Engineer: The target is the Internalin G-like protein from Hathewaya histolytica: MDWRYIENAKLKEFNFISKKIIDNDITVYTKMPNLEILQFPSNFYTTEQITWLVAKLPNVRGYALRPYIYFERKNGDEFASTLICGKRKPFIYHVDDKQKRRIQRCILKFNDLVDKYRNNPTIIPPT

The starting minibinder is: ETRLFISPDGTIVPVSKAAENPERLEKLFEAAKKILDRGKRKKEAELMDELWEAMRKAPDEEERQRAFVDLSFLIYEFLDDQ

This is the structural model for those sequences.
């Protein structure tokens, strides 16, 4: 399915789960003036692509538009489940001190990339 | 419609329509749990059960639809993790 035919719709929320959608052009989302929520699987785009989207779409929220997703467990389970966003990034179910430092490094890299794309708007979008 | 959901086969539907018929999601949920069981990933399977129950017990339709979409992403991530 070709994304470009739906990019100009009145969409406020766009969700997709399909690998059947060939999307090498993440700039299509910047052409959706009413978009408020953009959601896709955490492993669909690279960290570079996600951070570019975050930088270019400051008013858009979404499931994977962040460094990680924390799934709170019932009864305060100390082994919280954390999904690192980005292609080939891990799902971490046990958060000890080593894994906390790992997550912190991911957050720092994510934020640095967002800042890079915000400060350098002429950088070619990552593919 | 201003809230669209593109299902795994490429079909485009409103979020409300996708969430009205959870039968397909239930089948994928069970498939994901089988994969997690084979991989001895008990805590992930428990998380899946917790999220499913939260969706079933959602206090209103808006929260249920949001839970449906979030759970759909997690299910497919476990299925894709093959």
């Amino acid at each position: 399915m070709d994304w470009r035919y739906i990019e100009n719709a009145k969409l406020k929320e766009f969700n997709f789960i399909s690998k059947k959608i060939i999307d090498n052009d993440i700039t299509v989302y910047t052409k959706m003036p009413n978009l408020e929520i953009l959601q896709f699987p955490s492993n669909f785009y690279t960290t570079e692509q996600i951070t570019w989207l975050v930088a270019k779409l400051p008013n858009v929220r979404g499931y994977a538009l962040r460094p990680y997703i924390y799934f709170e467990r019932k009864n305060g389970d100390e082994f919280a489940s954390t999904l690192i966003c980005g292609k080939r990034k891990p799902f971490i179910y046990h958060v000890d001190d080593k894994q906390k430092r790992r997550i912190q490094r991911c957050i720092l890299k994510f934020n640095d990339l967002v800042d890079k794309y915000r400060n350098n708007p002429t950088i070619i979008p990552p593919t | 419609e201003t809230r669209l959901f593109i299902s795994p086969d490429g079909t485009i539907v409103p979020v409300s329509k996708a969430a009205e018929n959870p039968e397909r999601l239930e089948k994928l949920f069970e498939a994901a749990k089988k994969i997690l069981d084979r991989g001895k990933r008990k805590k992930e399977a428990e998380l899946m059960d917790e999220l499913w129950e939260a969706m079933r017990k959602a206090p209103d339709e808006e929260e249920r639809q949001r839970a449906f979409v979030d759970l759909s992403f997690l299910i497919y991530e476990f299925l894709d993790d093959q």

Analyst: All structures and binding outcomes here are computed predictions, not measurements.

Engineer: Does mutating the binder, G to P at position 10 and E to D at 44, strengthen binding?

Analyst: No, predicted binding weakens sharply, and no reliable pose emerges. Binder G10 only grazes the target, while E44 rests on target F91 and Y93. Proline may distort the binder's second strand, but the two effects can't be separated.

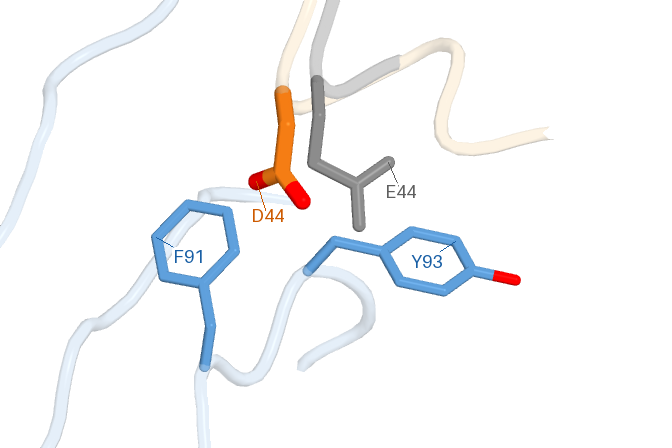
E to D at position 44, overlaid on the earlier pose by target F91 and Y93, with the old side chain gray, the new orange and target residues blue. Here and below, any dashes link polar atoms that lie close in one sampled model; the text goes by what most predictions agree on, which may be fewer bonds.

Engineer: What follows from E to S at position 46 and E to L at 50?

Analyst: Nothing, essentially, in predicted binding. Both positions give up salt bridges to target R73, which suggests those charge pairs are dispensable.

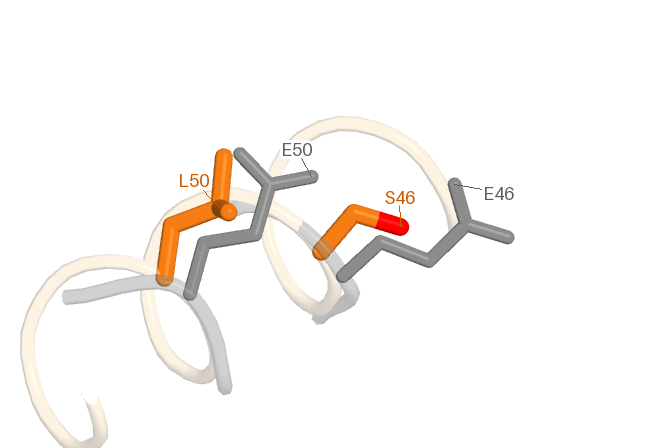
E to L at position 50 and E to S at 46, with no target residue near enough to draw.

Engineer: Is complex formation favoured by R to Y at position 3 and K to M at 43?

Analyst: Disfavoured, in the model. Salt bridges to target E13 and D77 give way to packing elsewhere. The tyrosine's backbone bonds to target N15 while binder T2 loses its backbone bonds, suggesting that the strand pairing slips.

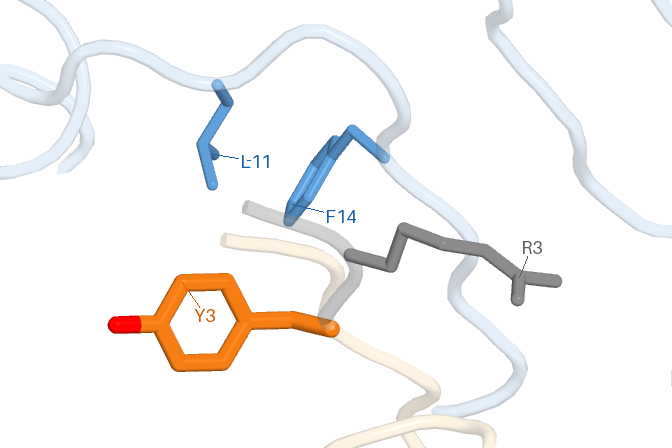
R to Y at position 3, with target L11 and F14.

Engineer: Does binding tighten with D to G at position 9, G to W at 10, R to W at 41 and S to H at 72?

Analyst: No, it is predicted to be far weaker, with no dependable pose. The original residues make little or no target contact, so lost contacts don't explain it. The added bulk may disturb the fold.

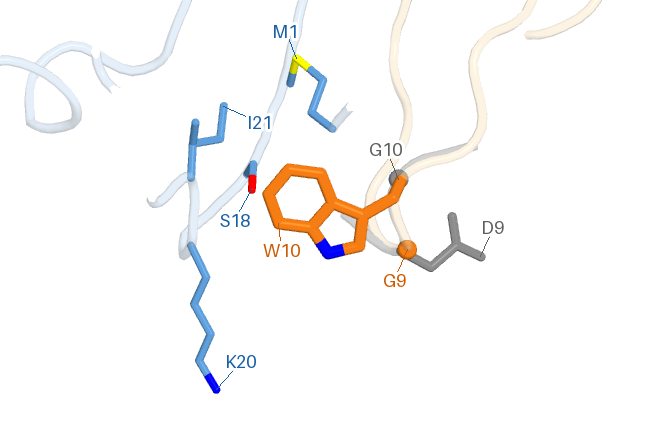
G to W at position 10 and D to G at 9, with target M1, S18, K20 and I21.

Engineer: Give me a verdict on F to H at position 5, L to Y at 47, E to W at 50 and D to T at 80.

Analyst: Decline, predicted to be steep. Originally, binder F5 lies against target N15 and I17, and binder L47 against target F71 and R73. That packing may suffer, but the mutant can't be placed with confidence.

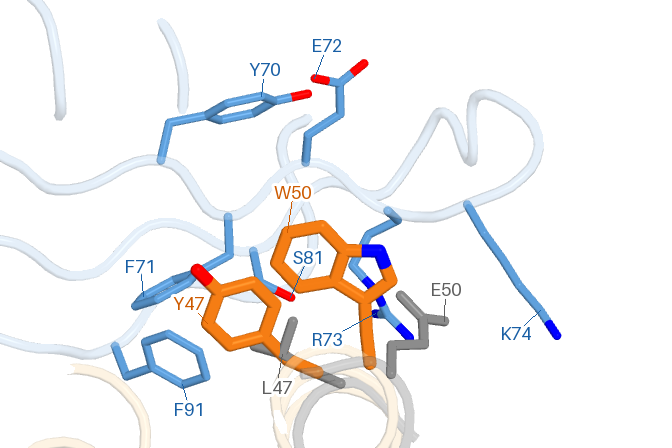
L to Y at position 47 and E to W at 50, overlaid on the earlier pose near target F71, R73, K74 and F91.

Engineer: Do P to K at position 8, K to R at 43, E to K at 77 and F to S at 78 favour the complex?

Analyst: They are predicted to disfavour it. The binder shifts, losing hydrogen bonds to target S18, S42 and Y63, and position 78 leaves target F91. Binder T2 also comes unpaired.

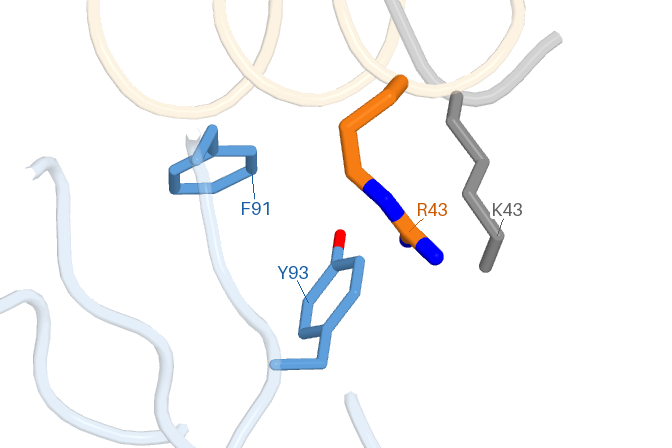
K to R at position 43, with target F91 and Y93.

Engineer: Do L to V at position 47 and E to V at 77 give stronger binding than the start?

Analyst: Yes, stronger binding is predicted, and this mutant becomes the current lead. Binder V47 keeps target F71 and exchanges R73 for F91, an aromatic setting that plausibly suits valine. Binder V77 trades hydrogen bonds with target S42 and Y63 for packing against N43. Either mutation could be responsible.

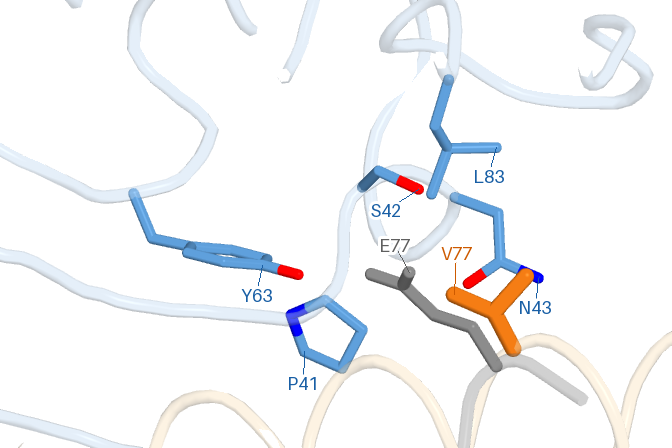
E to V at position 77, with target P41, S42, N43 and Y63.

Engineer: How would you sum up L to Q at position 4 and F to W at 78?

Analyst: A large predicted decline. Binder Q4 keeps the backbone bonds to target E13 and N15, and binder W78 still meets target F91, so contacts explain little. Polar glutamine may sit poorly against hydrophobic target L11.

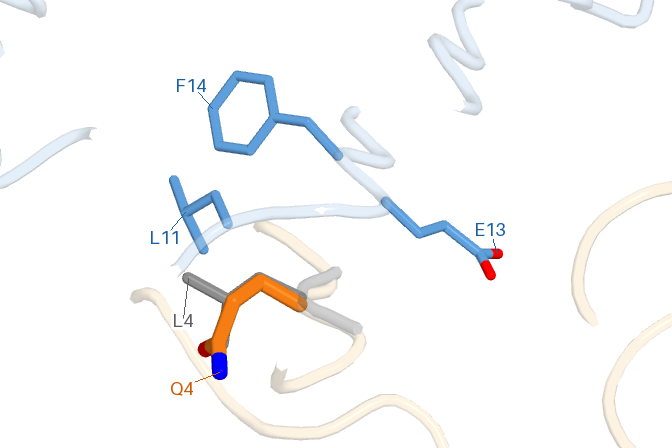
L to Q at position 4, with target L11, E13 and F14.

Engineer: Is association favoured by E to D at position 1, V to A at 15, E to S at 46 and Y to F at 76?

Analyst: Strongly disfavoured, by prediction. Ring 76 keeps target I17 and P41 but exchanges F44 for K19. Binder R3, I6 and P8 lose their holds on target E13, I21 and S18, so the damage may be spread out.

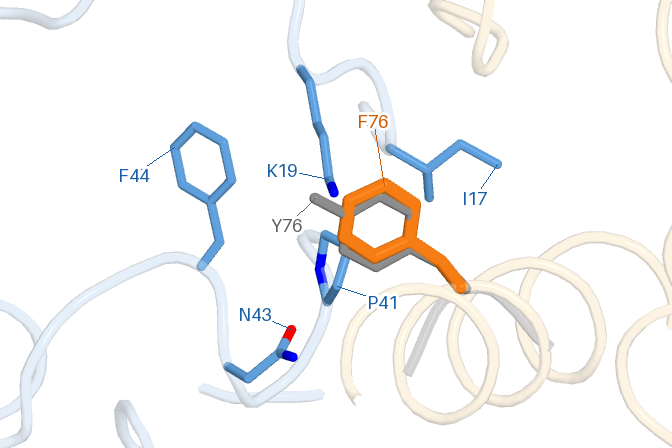
Y to F at position 76, with target I17, K19, P41 and F44.

Engineer: Do R to Y at position 3, I to R at 6, D to T at 9 and I to V at 12 beat the current lead?

Analyst: No, modelled binding is much weaker. Binder I6 nestles among target F14, F16, I21 and I22, with backbone bonds to N15 and I17. Arginine keeps none of this, and the binder moves. That hydrophobic patch probably rejects a charge.

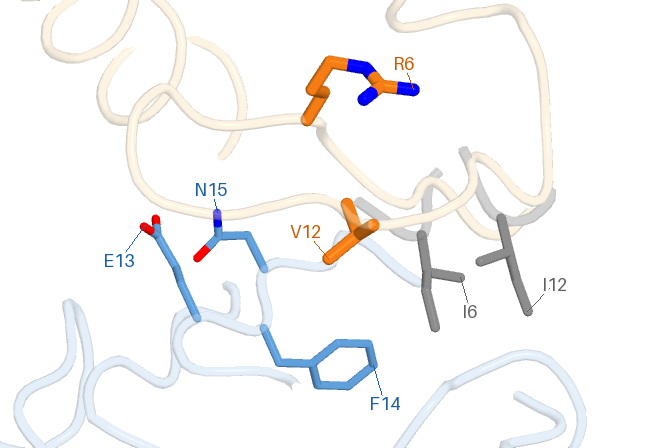
I to R at position 6 and I to V at 12, with target E13, F14 and N15.

Engineer: What word describes T to E at position 2, I to T at 6, K to L at 43 and L to M at 74?

Analyst: Decline, and a large one is expected. Binder T6 loses target F14, I22 and the backbone bond to I17, while binder E2 loses the backbone bond to target K12. The strand seems to loosen at both ends, perhaps partly because threonine is too polar.

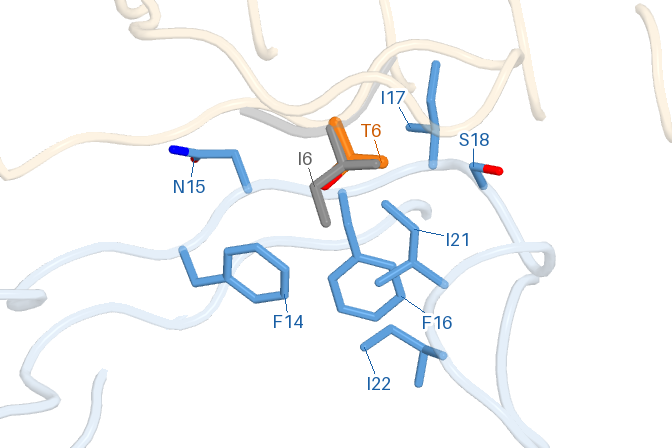
I to T at position 6, with target F14, F16, I17, I21 and I22.

Engineer: Is the complex favoured by D to M at position 70 and V to E at 77?

Analyst: Heavily disfavoured, as computed. Position 70 leaves target Y63 for I69, F71, L83 and F91, and binder F73 also loses target Y63. The restored glutamate doesn't recover its hydrogen bonds. Extra hydrophobic contact alone appears insufficient.

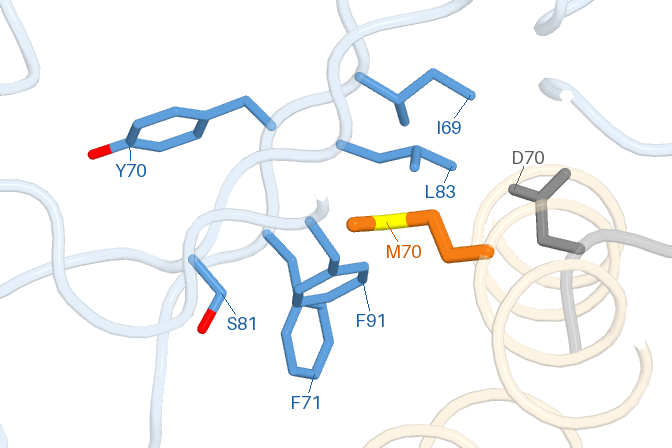
D to M at position 70, with target I69, F71, L83 and F91.

Engineer: Does binding improve with R to H at position 3, L to V at 4, F to W at 5 and F to K at 73?

Analyst: No, predicted affinity falls steeply. Position 73 abandons target I17, Q39, F40 and P41, and the pose changes. The salt bridge to target E13 and a backbone bond to I17 go too, so lysine can't take all the blame.

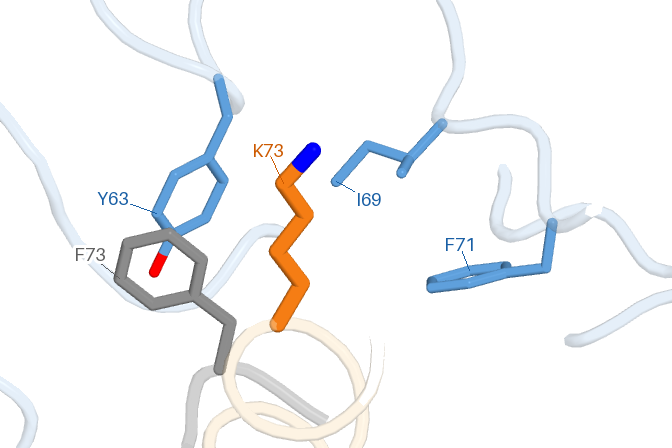
F to K at position 73, with target Y63, I69 and F71.

Engineer: What comes of I to V at position 6, S to D at 7, A to D at 54 and L to Q at 74?

Analyst: Improvement, by prediction, making this the current lead. Binder V6 retains target F14, F16, I21 and the backbone pairing. Binder Q74 stays against target F71 while its amide adds a hydrogen bond to Y63, and binder D9 gains a salt bridge to target K20. These polar links may help, though no mutation is tested alone.

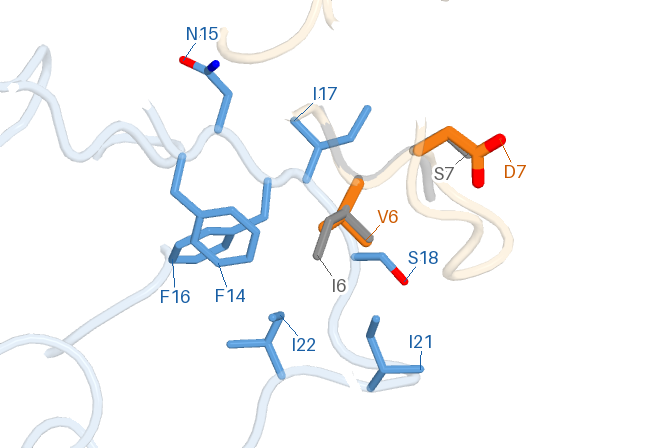
I to V at position 6 and S to D at 7, with target F14, F16, I17, S18 and I21.

Engineer: Do E to S at position 1, K to A at 43, E to Q at 50 and V to E at 77 favour or disfavour binding?

Analyst: Neither; the prediction is about the same. This time binder E77 regains hydrogen bonds to target S42 and Y63, while salt bridges to target E13, R73 and D77 disappear. Gains and losses may cancel.

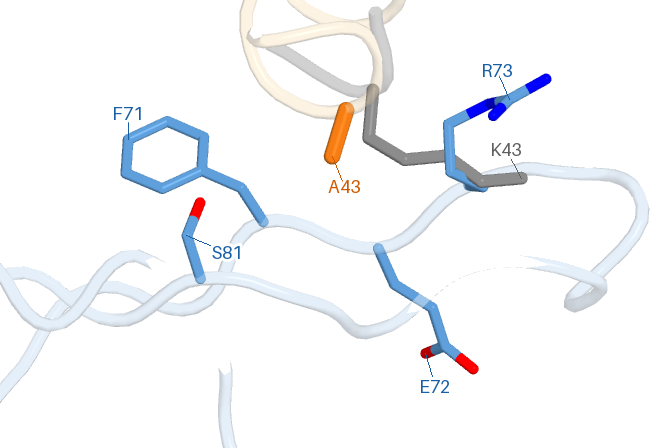
K to A at position 43, with target F71, E72, R73 and S81.

Engineer: Is binding stronger with R to M at position 3, V to I at 6, F to S at 73 and D to N at 81?

Analyst: No, it is expected to be far weaker. Isoleucine matches valine's contacts, but methionine can't form the salt bridge to target E13. Serine only skims target I17, F40 and P41, where the ring sat, and binder Q74 loses target F71.

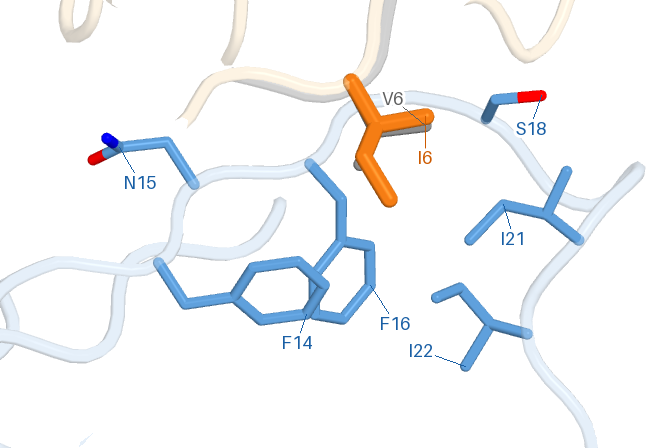
V to I at position 6, with target F14, F16, I21 and I22.

Engineer: What is the short verdict on I to M at position 12 and V to A at 77?

Analyst: A predicted decline. Position 12 leaves target W3 and I21 for target I6, perhaps a poorer fit. Binder A77 adds a backbone hydrogen bond to target N43, but binder E44 loses target Y93.

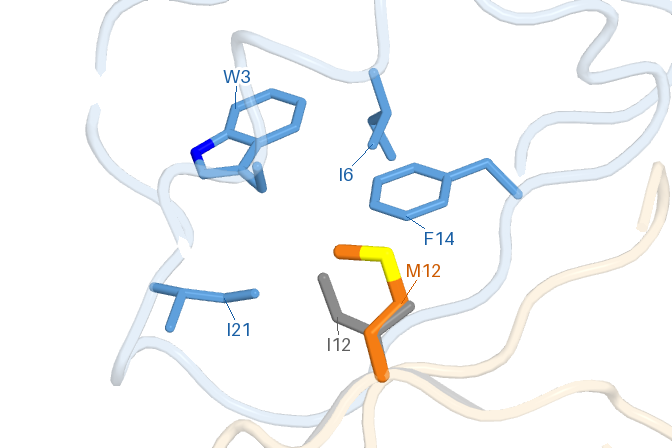
I to M at position 12, with target W3, I6, F14 and I21.

Engineer: Is the complex favoured or disfavoured by P to L at position 8, E to V at 44, E to Q at 50 and D to T at 80?

Analyst: Neither, as modelled. Binder L8 keeps the bond to target S18, which uses its backbone, and binder T80 still hydrogen-bonds to target N43. Lost links to target K20, R73 and Y93 may be offset by new packing against F71 and P41.

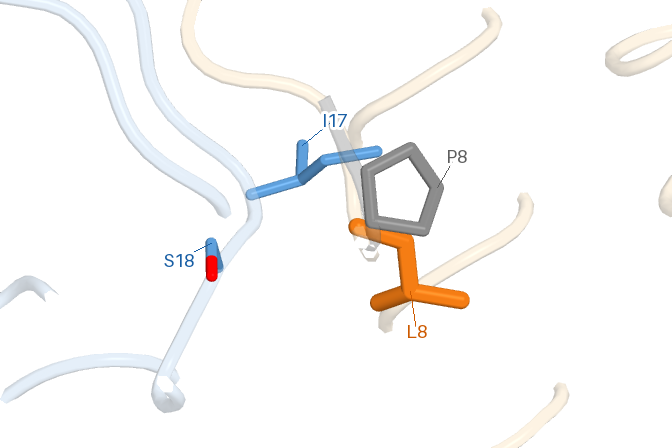
P to L at position 8, with target I17 and S18.

Engineer: Do L to R at position 28 and F to S at 73 strengthen binding?

Analyst: No; predicted binding roughly matches the current lead. Serine keeps only target P41, but binder V69 and D70 pick up target Q39, possibly compensating. Losing the ring therefore may not, by itself, explain the earlier serine mutant's decline.

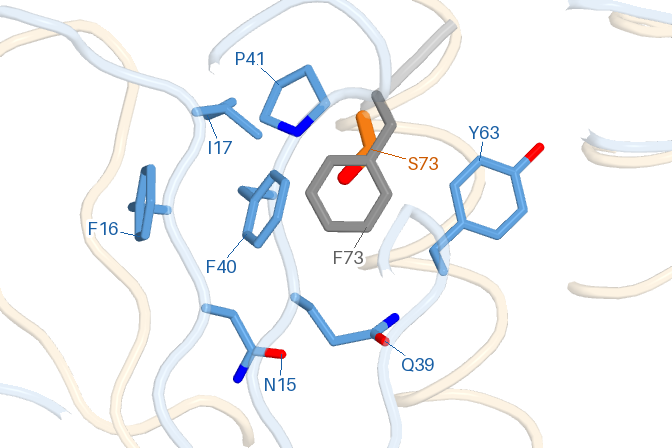
F to S at position 73, with target I17, Q39, F40, P41 and Y63.

Engineer: Which design comes out best overall?

Analyst: The current lead, predicted to bind far better than the start, with a confidently modelled interface. It carries I to V at position 6, S to D at 7, L to V at 47, A to D at 54, L to Q at 74 and E to V at 77.

Its sequence is: ETRLFVDPDGTIVPVSKAAENPERLEKLFEAAKKILDRGKRKKEAEVMDELWEDMRKAPDEEERQRAFVDLSFQIYVFLDDQ

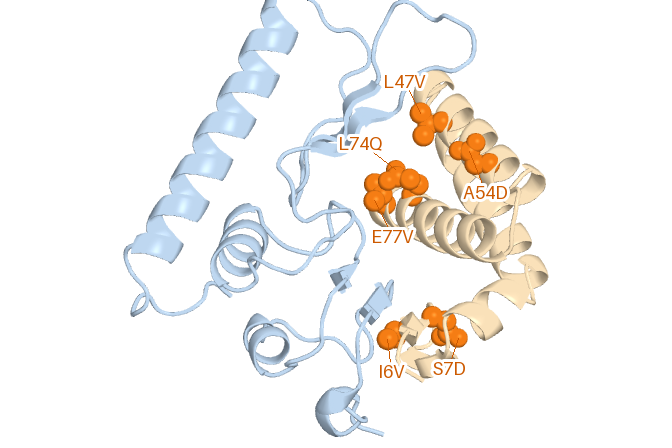
The final complex, target pale blue and binder pale orange, with side chains that differ from the start as orange spheres.

Engineer: What does this target want from a binder?

Analyst: The predictions favour backbone pairing between binder positions 2 to 6 and target K12 to I17. On the binder, they favour arginine at 3 facing target E13, leucine at 4, phenylalanine at 5, and valine or isoleucine at 6 for the target's F14, F16 and I21 patch.

On the binder's helices, they favour valine at 47 against target F71, glutamine at 74 reaching target Y63, and tyrosine at 76 over target I17 and P41, though each was changed only alongside other mutations. Binder F73 packs widely but is replaceable in one setting, and salt bridges to target R73 look optional.

They argue against polar or charged residues at binder positions 4 and 6, proline or tryptophan at 10, and changes that unpair the strand.